# Editing a minibinder against a J domain-containing protein

The target is a J domain-containing protein from Nostoc sp.

Target sequence: MSDRFDINHVYNILGLKPGASVDEVKQAYRQMAKTCHPDCFIEPQQKLEAEEKIKEINQAYAKLKSYQPDDTNKSASTFTKIDLTPSNAEKPR

Starting binder: MSESEERERRERIKIRLARSYRFAKEQAEKYKDTPFGRPARIFMYKYEMLYNMLEDEDPDWLEEMADKAERRFKRAYEEFLKELKKQQ

This is the structural model for those sequences.
Amino acid sequence: MSDRFDINHVYNILGLKPGASVDEVKQAYRQMAKTCHPDCFIEPQQKLEAEEKIKEINQAYAKLKSYQPDDTNKSASTFTKIDLTPSNAEKPR
Amino acid sequence: MSESEERERRERIKIRLARSYRFAKEQAEKYKDTPFGRPARIFMYKYEMLYNMLEDEDPDWLEEMADKAERRFKRAYEEFLKELKKQQ
């Protein structure tokens, strides 16, 4: 049995067909960013679904960017190594 | 606008999003067992989405989205703090 991170499932979360182009993935992600607003959900169940959805979308996007041939792992490295502190982001190092 | 100026603008947006993400993450952890924990995590993931698009999207659009998210997060956070004080 394959893992829960089946690439076909990842495309489905983004509303895409398997093997969709990089541009299609980016456009789907952009659309999700426009529509996923936490304060638009008043009901607790809707907030739960929104959190799960946006979390899965972010994970799916990261996997799709890192699921290149063996030589490309930038996206996975980016998410696991990104320190989002202002001081680090302000210095080129 | 020159390419150098656009690169600097994207760097400023990057720093801004990283700071907003970190603050949202810290509040989500601090208030994880309250009604604010989930909203704070949703804002955190929203900043992550914008950060992931930093190099692919129009800087004007990114700033507009960041402005909206930050304003909404601040409002939700301040409303939560007011409710928290009432219960104490």

Every structure here is a prediction, and every binding outcome is inferred from those structures without measurement.

## Trial 1

The edit is M to W at position 49, in binder helix 2, where methionine rests against target Y29, M32, A33 and I54. Predicted affinity decreases. Tryptophan trades M32 and I54 for K34, the pose shifts, and binder R72 stops packing against target H37 and D39. The rigid ring probably fits poorly here.

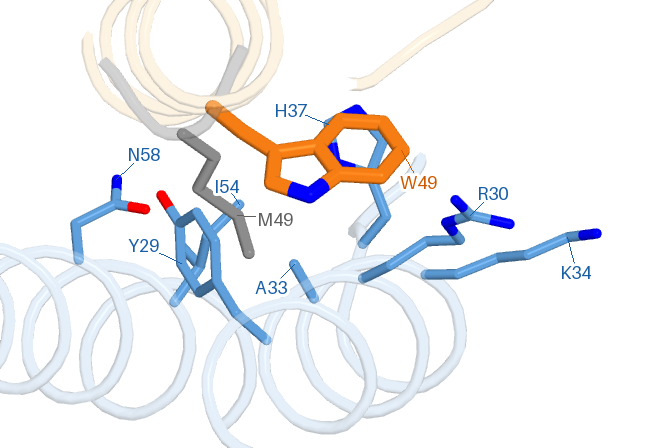
M to W at position 49 near target Y29, A33, K34 and I54, with the old side chain gray, the new one orange and target residues blue. Only one of the repeated predictions is pictured each time, with dashes for its possible hydrogen bonds; the text follows the consensus of the predictions, so the two can differ.

## Trial 2

The edits are R to K at position 41, Y to Q at 45 and W to D at 61. Binder R41 pairs with target E51, Y45 lies against I54 and K55, and W61, in helix 3, covers R30 and K34.

Together they are predicted to diminish binding. Lysine keeps the salt bridge, glutamine adds a hydrogen bond to the E51 backbone, and aspartate pairs with R30 but gives up the packing. The polar additions may not compensate for the lost aromatic surface.

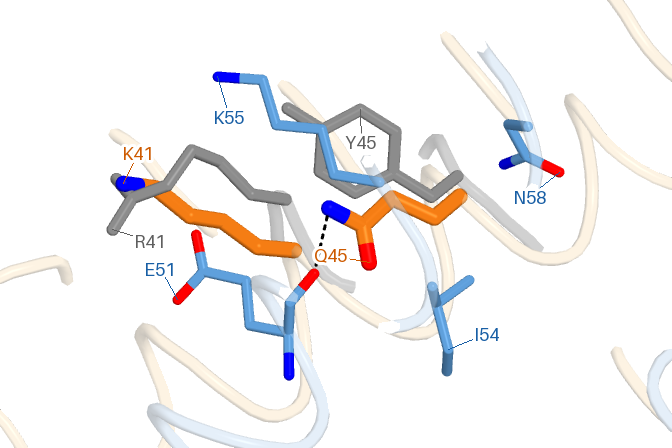
Y to Q at position 45 and R to K at 41, with target E51, I54, K55 and N58.

## Trial 3

I to L at position 15 alters a helix 1 residue with no lasting target contact. Predicted affinity is essentially unchanged. Leucine makes no lasting contact either, and although binder D56 gains a hydrogen bond to target Y61, the baseline stays.

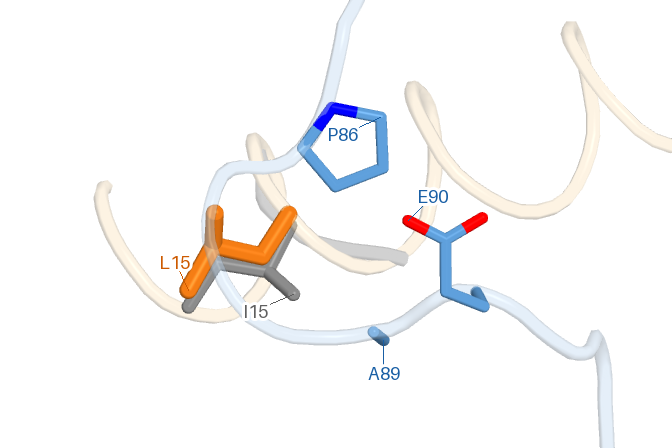
I to L at position 15, with target P86, A89 and E90.

## Trial 4

M to L at position 49 replaces the methionine lying against target Y29, M32, A33 and I54. This is expected to hurt binding. Leucine retains Y29, A33 and I54 but misses M32. Though similarly hydrophobic, it is shorter and branched, and probably follows the surface less well.

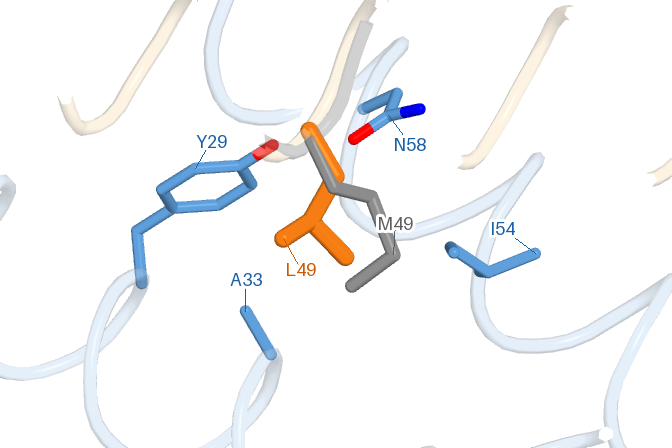
M to L at position 49 near target Y29, A33 and I54, with the old binder overlaid on the new pose.

## Trial 5

This trial combines E to Y at position 48, K to I at 68 and R to I at 72. Binder E48 hydrogen-bonds to target N58, K68 grazes H37, and R72 contacts H37 and forms a salt bridge with D39.

Predicted affinity decreases sharply. Tyrosine lies against target N58 and I82, and both isoleucines touch H37, but the hydrogen bond and salt bridge disappear. Leaving D39 without this partner is a plausible cost, though no edit is isolated.

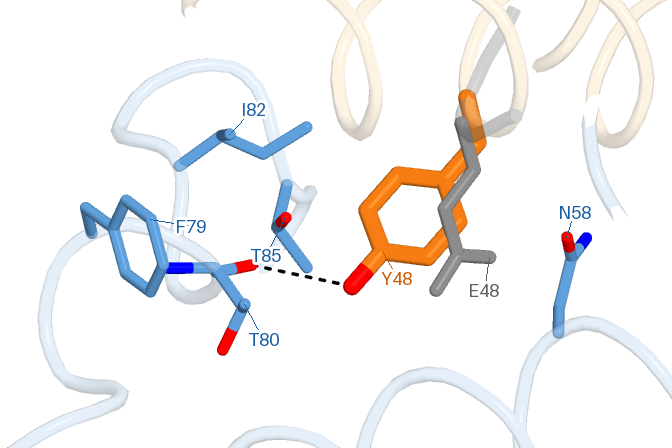
E to Y at position 48, with target N58, F79 and I82.

## Trial 6

E to T at position 48 removes the glutamate that hydrogen-bonds to target N58. Predicted binding holds about level, and the baseline stays. Threonine still touches N58 without that bond, suggesting the bond is dispensable.

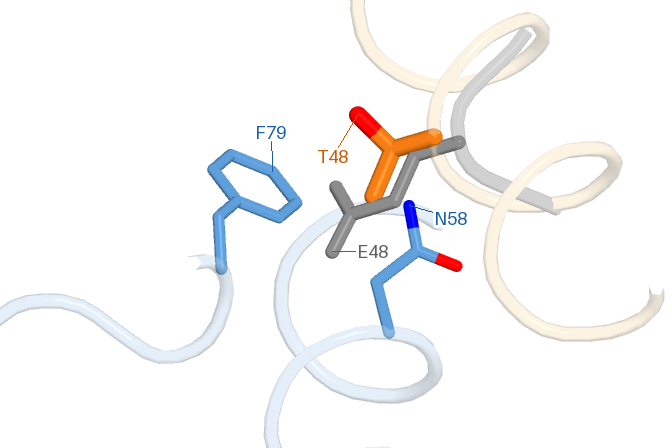
E to T at position 48, with target N58 and F79.

## Trial 7

The edit is K to Y at position 46, in helix 2. The lysine touches target I54 and hydrogen-bonds to the backbone of A33 and C36.

Predicted affinity increases, and this design becomes the baseline. Tyrosine settles against target C36, P38 and F41, while binder I42 and F43 move from P38 to F41. An aromatic ring likely suits this nonpolar patch better than a charge that is costly to bury.

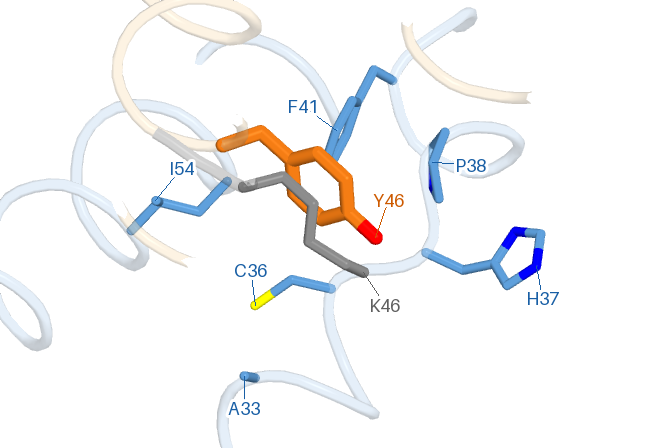
K to Y at position 46, with target A33, C36, P38 and F41.

## Trial 8

The edits are F to Y at position 43, Y to W at 45 and E to F at 57. Binder F43 touches target F41, Y45 rests on E51, I54 and K55, and E57, in a loop, pairs with R30 and K34.

The combination is expected to hurt binding. Y43 moves to target P38, W45 loses E51, and F57 lies against K26 and R30 without salt bridges. Binder Y46 also leaves F41. Either the lost charge pairs or the disturbed aromatic cluster could be responsible.

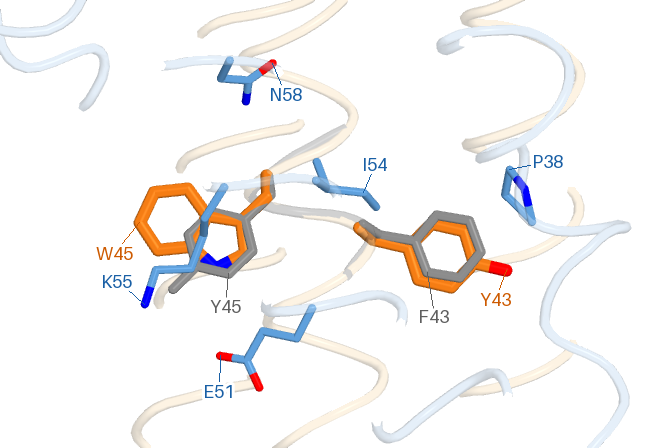
Y to W at position 45 and F to Y at 43 near target P38, I54 and K55, with the old binder overlaid on the new pose.

## Trial 9

Here the edits are Y to W at position 45, E to G at 48 and M to R at 49. In the baseline, Y45 contacts target E51, I54 and K55, E48 touches N58, and M49 meets Y29, A33 and C36.

Predicted affinity decreases steeply. The binder cannot be placed reliably, so its new contacts are unknown. A charge on a nonpolar patch and a glycine within a helix are both plausible liabilities.

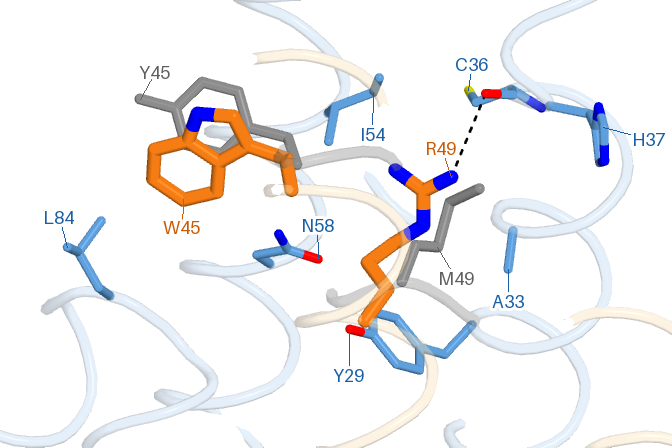
M to R at position 49 and Y to W at 45, with target Y29, A33, C36 and I54.

## Trial 10

This trial makes Y to F at position 21, R to H at 41 and M to Q at 49. Binder Y21 now has no persistent target contact, R41 pairs with target E51, and M49 meets Y29, A33 and C36.

These edits are predicted to diminish binding greatly. F21 reaches target L84, but H41 offers E51 a hydrogen bond in place of a salt bridge, and Q49 loses C36. Binder F43 and Y46 both leave target F41. Weaker charge pairing and a polar group at 49 may each contribute.

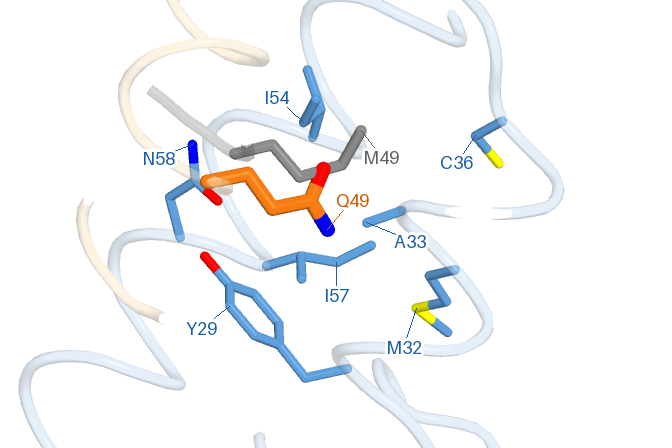
M to Q at position 49, with target Y29, A33, C36 and I54.

## Trial 11

E to G at position 48 removes a side chain resting on target N58. Predicted affinity decreases. Glycine only brushes target Y29, N58 and F79, and binder F43 loses target F41, although binder Y21 and Y51 gain F79. Since threonine was tolerated earlier, the likely cost is lost packing or a floppier helix.

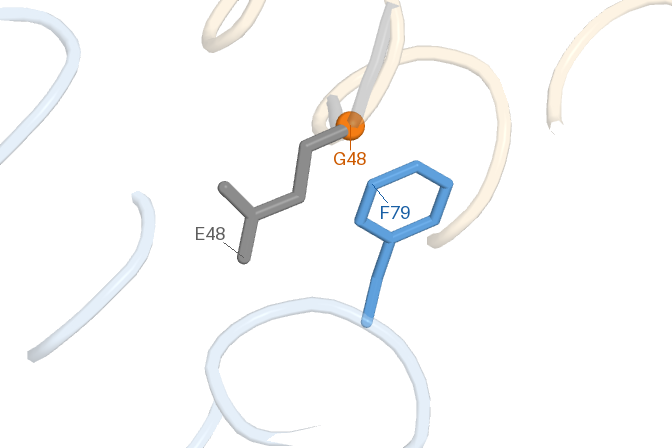
E to G at position 48 near target F79, with the old binder overlaid on the new pose.

## Trial 12

R to Y at position 41 replaces the arginine paired with target E51. The edit is expected to hurt binding. Tyrosine still touches E51 but cannot form a salt bridge, and binder E57 loses its pairing with target K34. This suggests that positive charge matters at 41.

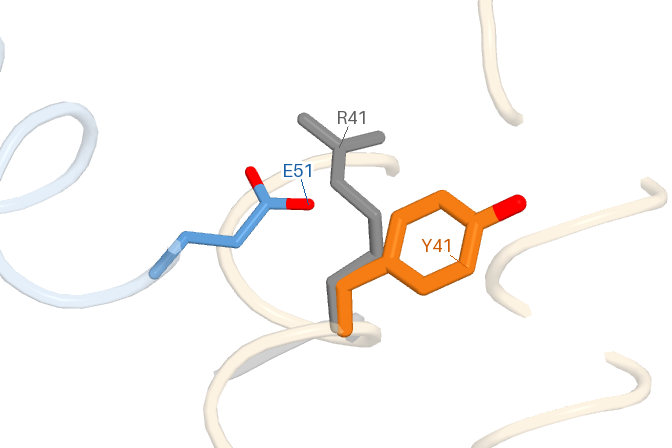
R to Y at position 41 near target E51, with the old binder overlaid on the new pose.

## Trial 13

K to E at position 68 reverses a charge in helix 3, where lysine now rests on target P38. Predicted affinity decreases. Glutamate touches H37 instead, and binder A69 also loses P38. Reduced cover of the proline may explain this, perhaps along with repulsion from target D39.

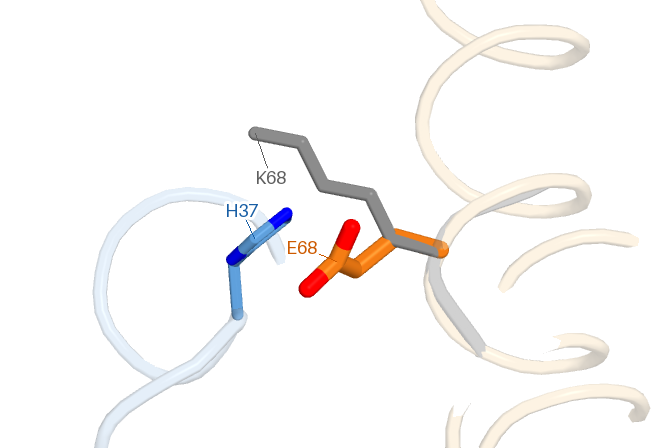
K to E at position 68 near target H37, with the old binder overlaid on the new pose.

## Trial 14

The edits are Y to L at position 45, E to Q at 48 and A to S at 69. Binder Y45 contacts target E51, I54 and K55, E48 touches N58, and A69, in helix 3, touches P38.

Together they are predicted to boost binding, and all three enter the baseline. Leucine keeps I54 and K55, glutamine hydrogen-bonds to N58, and serine stays on P38. Binder F43 also gains target I42. A compact hydrophobe and a neutral amide may suit this surface, but the credit cannot be divided.

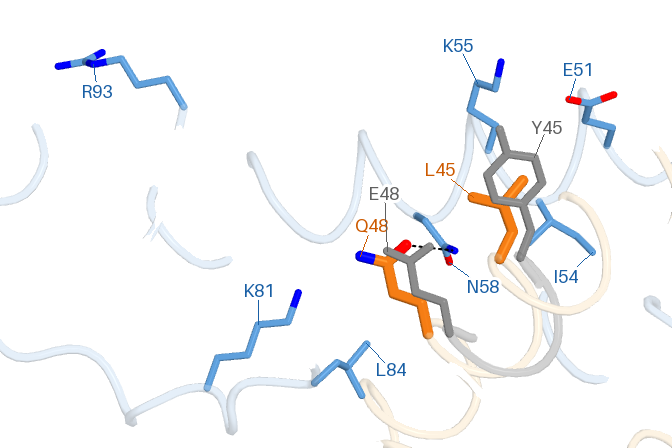
Y to L at position 45 and E to Q at 48, with target E51, I54, K55 and N58.

## Trial 15

N to R at position 52 replaces a helix 2 asparagine that touches target Y29 and Y61 and hydrogen-bonds to Y29. Predicted affinity decreases sharply. Arginine touches both rings, but its hydrogen bond goes to the N58 backbone instead. The site probably favors a short, neutral partner for Y29.

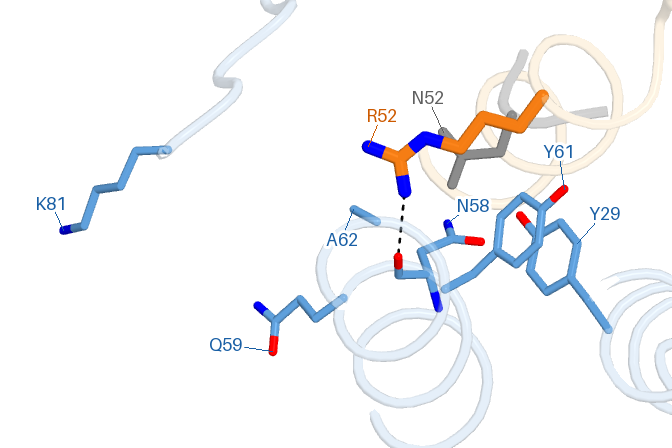
N to R at position 52, with target Y29, N58 and Y61.

## Trial 16

M to W at position 49 is tried on the current baseline, where methionine contacts target Y29, A33, C36 and I54. It is predicted to diminish binding greatly. Tryptophan keeps these contacts, adds M32 and I57, and hydrogen-bonds to the Y29 backbone, while binder Y46 loses C36. The added contacts do not explain the result, though the ring may crowd the site.

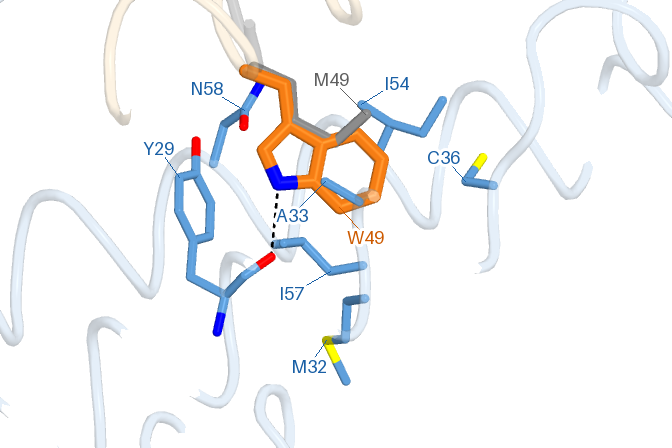
M to W at position 49, with target Y29, M32, A33, C36, I54 and I57.

## The resulting design

The best design comes from trial 14. It carries K to Y at position 46, Y to L at 45, E to Q at 48 and A to S at 69. Its predicted affinity is far higher than the starting binder's, and its interface is modelled with confidence.

Final binder: MSESEERERRERIKIRLARSYRFAKEQAEKYKDTPFGRPARIFMLYYQMLYNMLEDEDPDWLEEMADKSERRFKRAYEEFLKELKKQQ

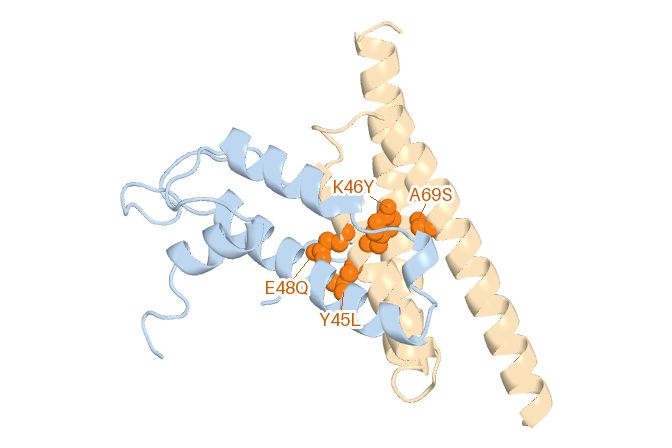
The final complex, with the target pale blue, the binder pale orange and side chains that differ from the start as orange spheres.

## What the predictions favor

Binder helix 2 carries most of the interface. The predictions favor tyrosine at 46, against target C36, P38 and F41, and a slender, flexible methionine at 49, against Y29, A33, C36 and I54. Asparagine at 52 supplies a hydrogen bond to target Y29. Leucine at 45, over target I54 and K55, and glutamine at 48, beside N58, are favored as a set with serine at 69.

Around this center, the predictions favor complementary charges, most directly binder R41 against target E51. Binder E57 against target R30 and K34, and binder R72 against target D39, also seem worth keeping, though they were changed only alongside other edits.

Avoid tryptophan or leucine at 49, arginine at 52, glycine at 48, tyrosine at 41 and glutamate at 68, each of which alone lowers predicted affinity. Polar residues at 49 also look unfavorable, but were tried only in combinations.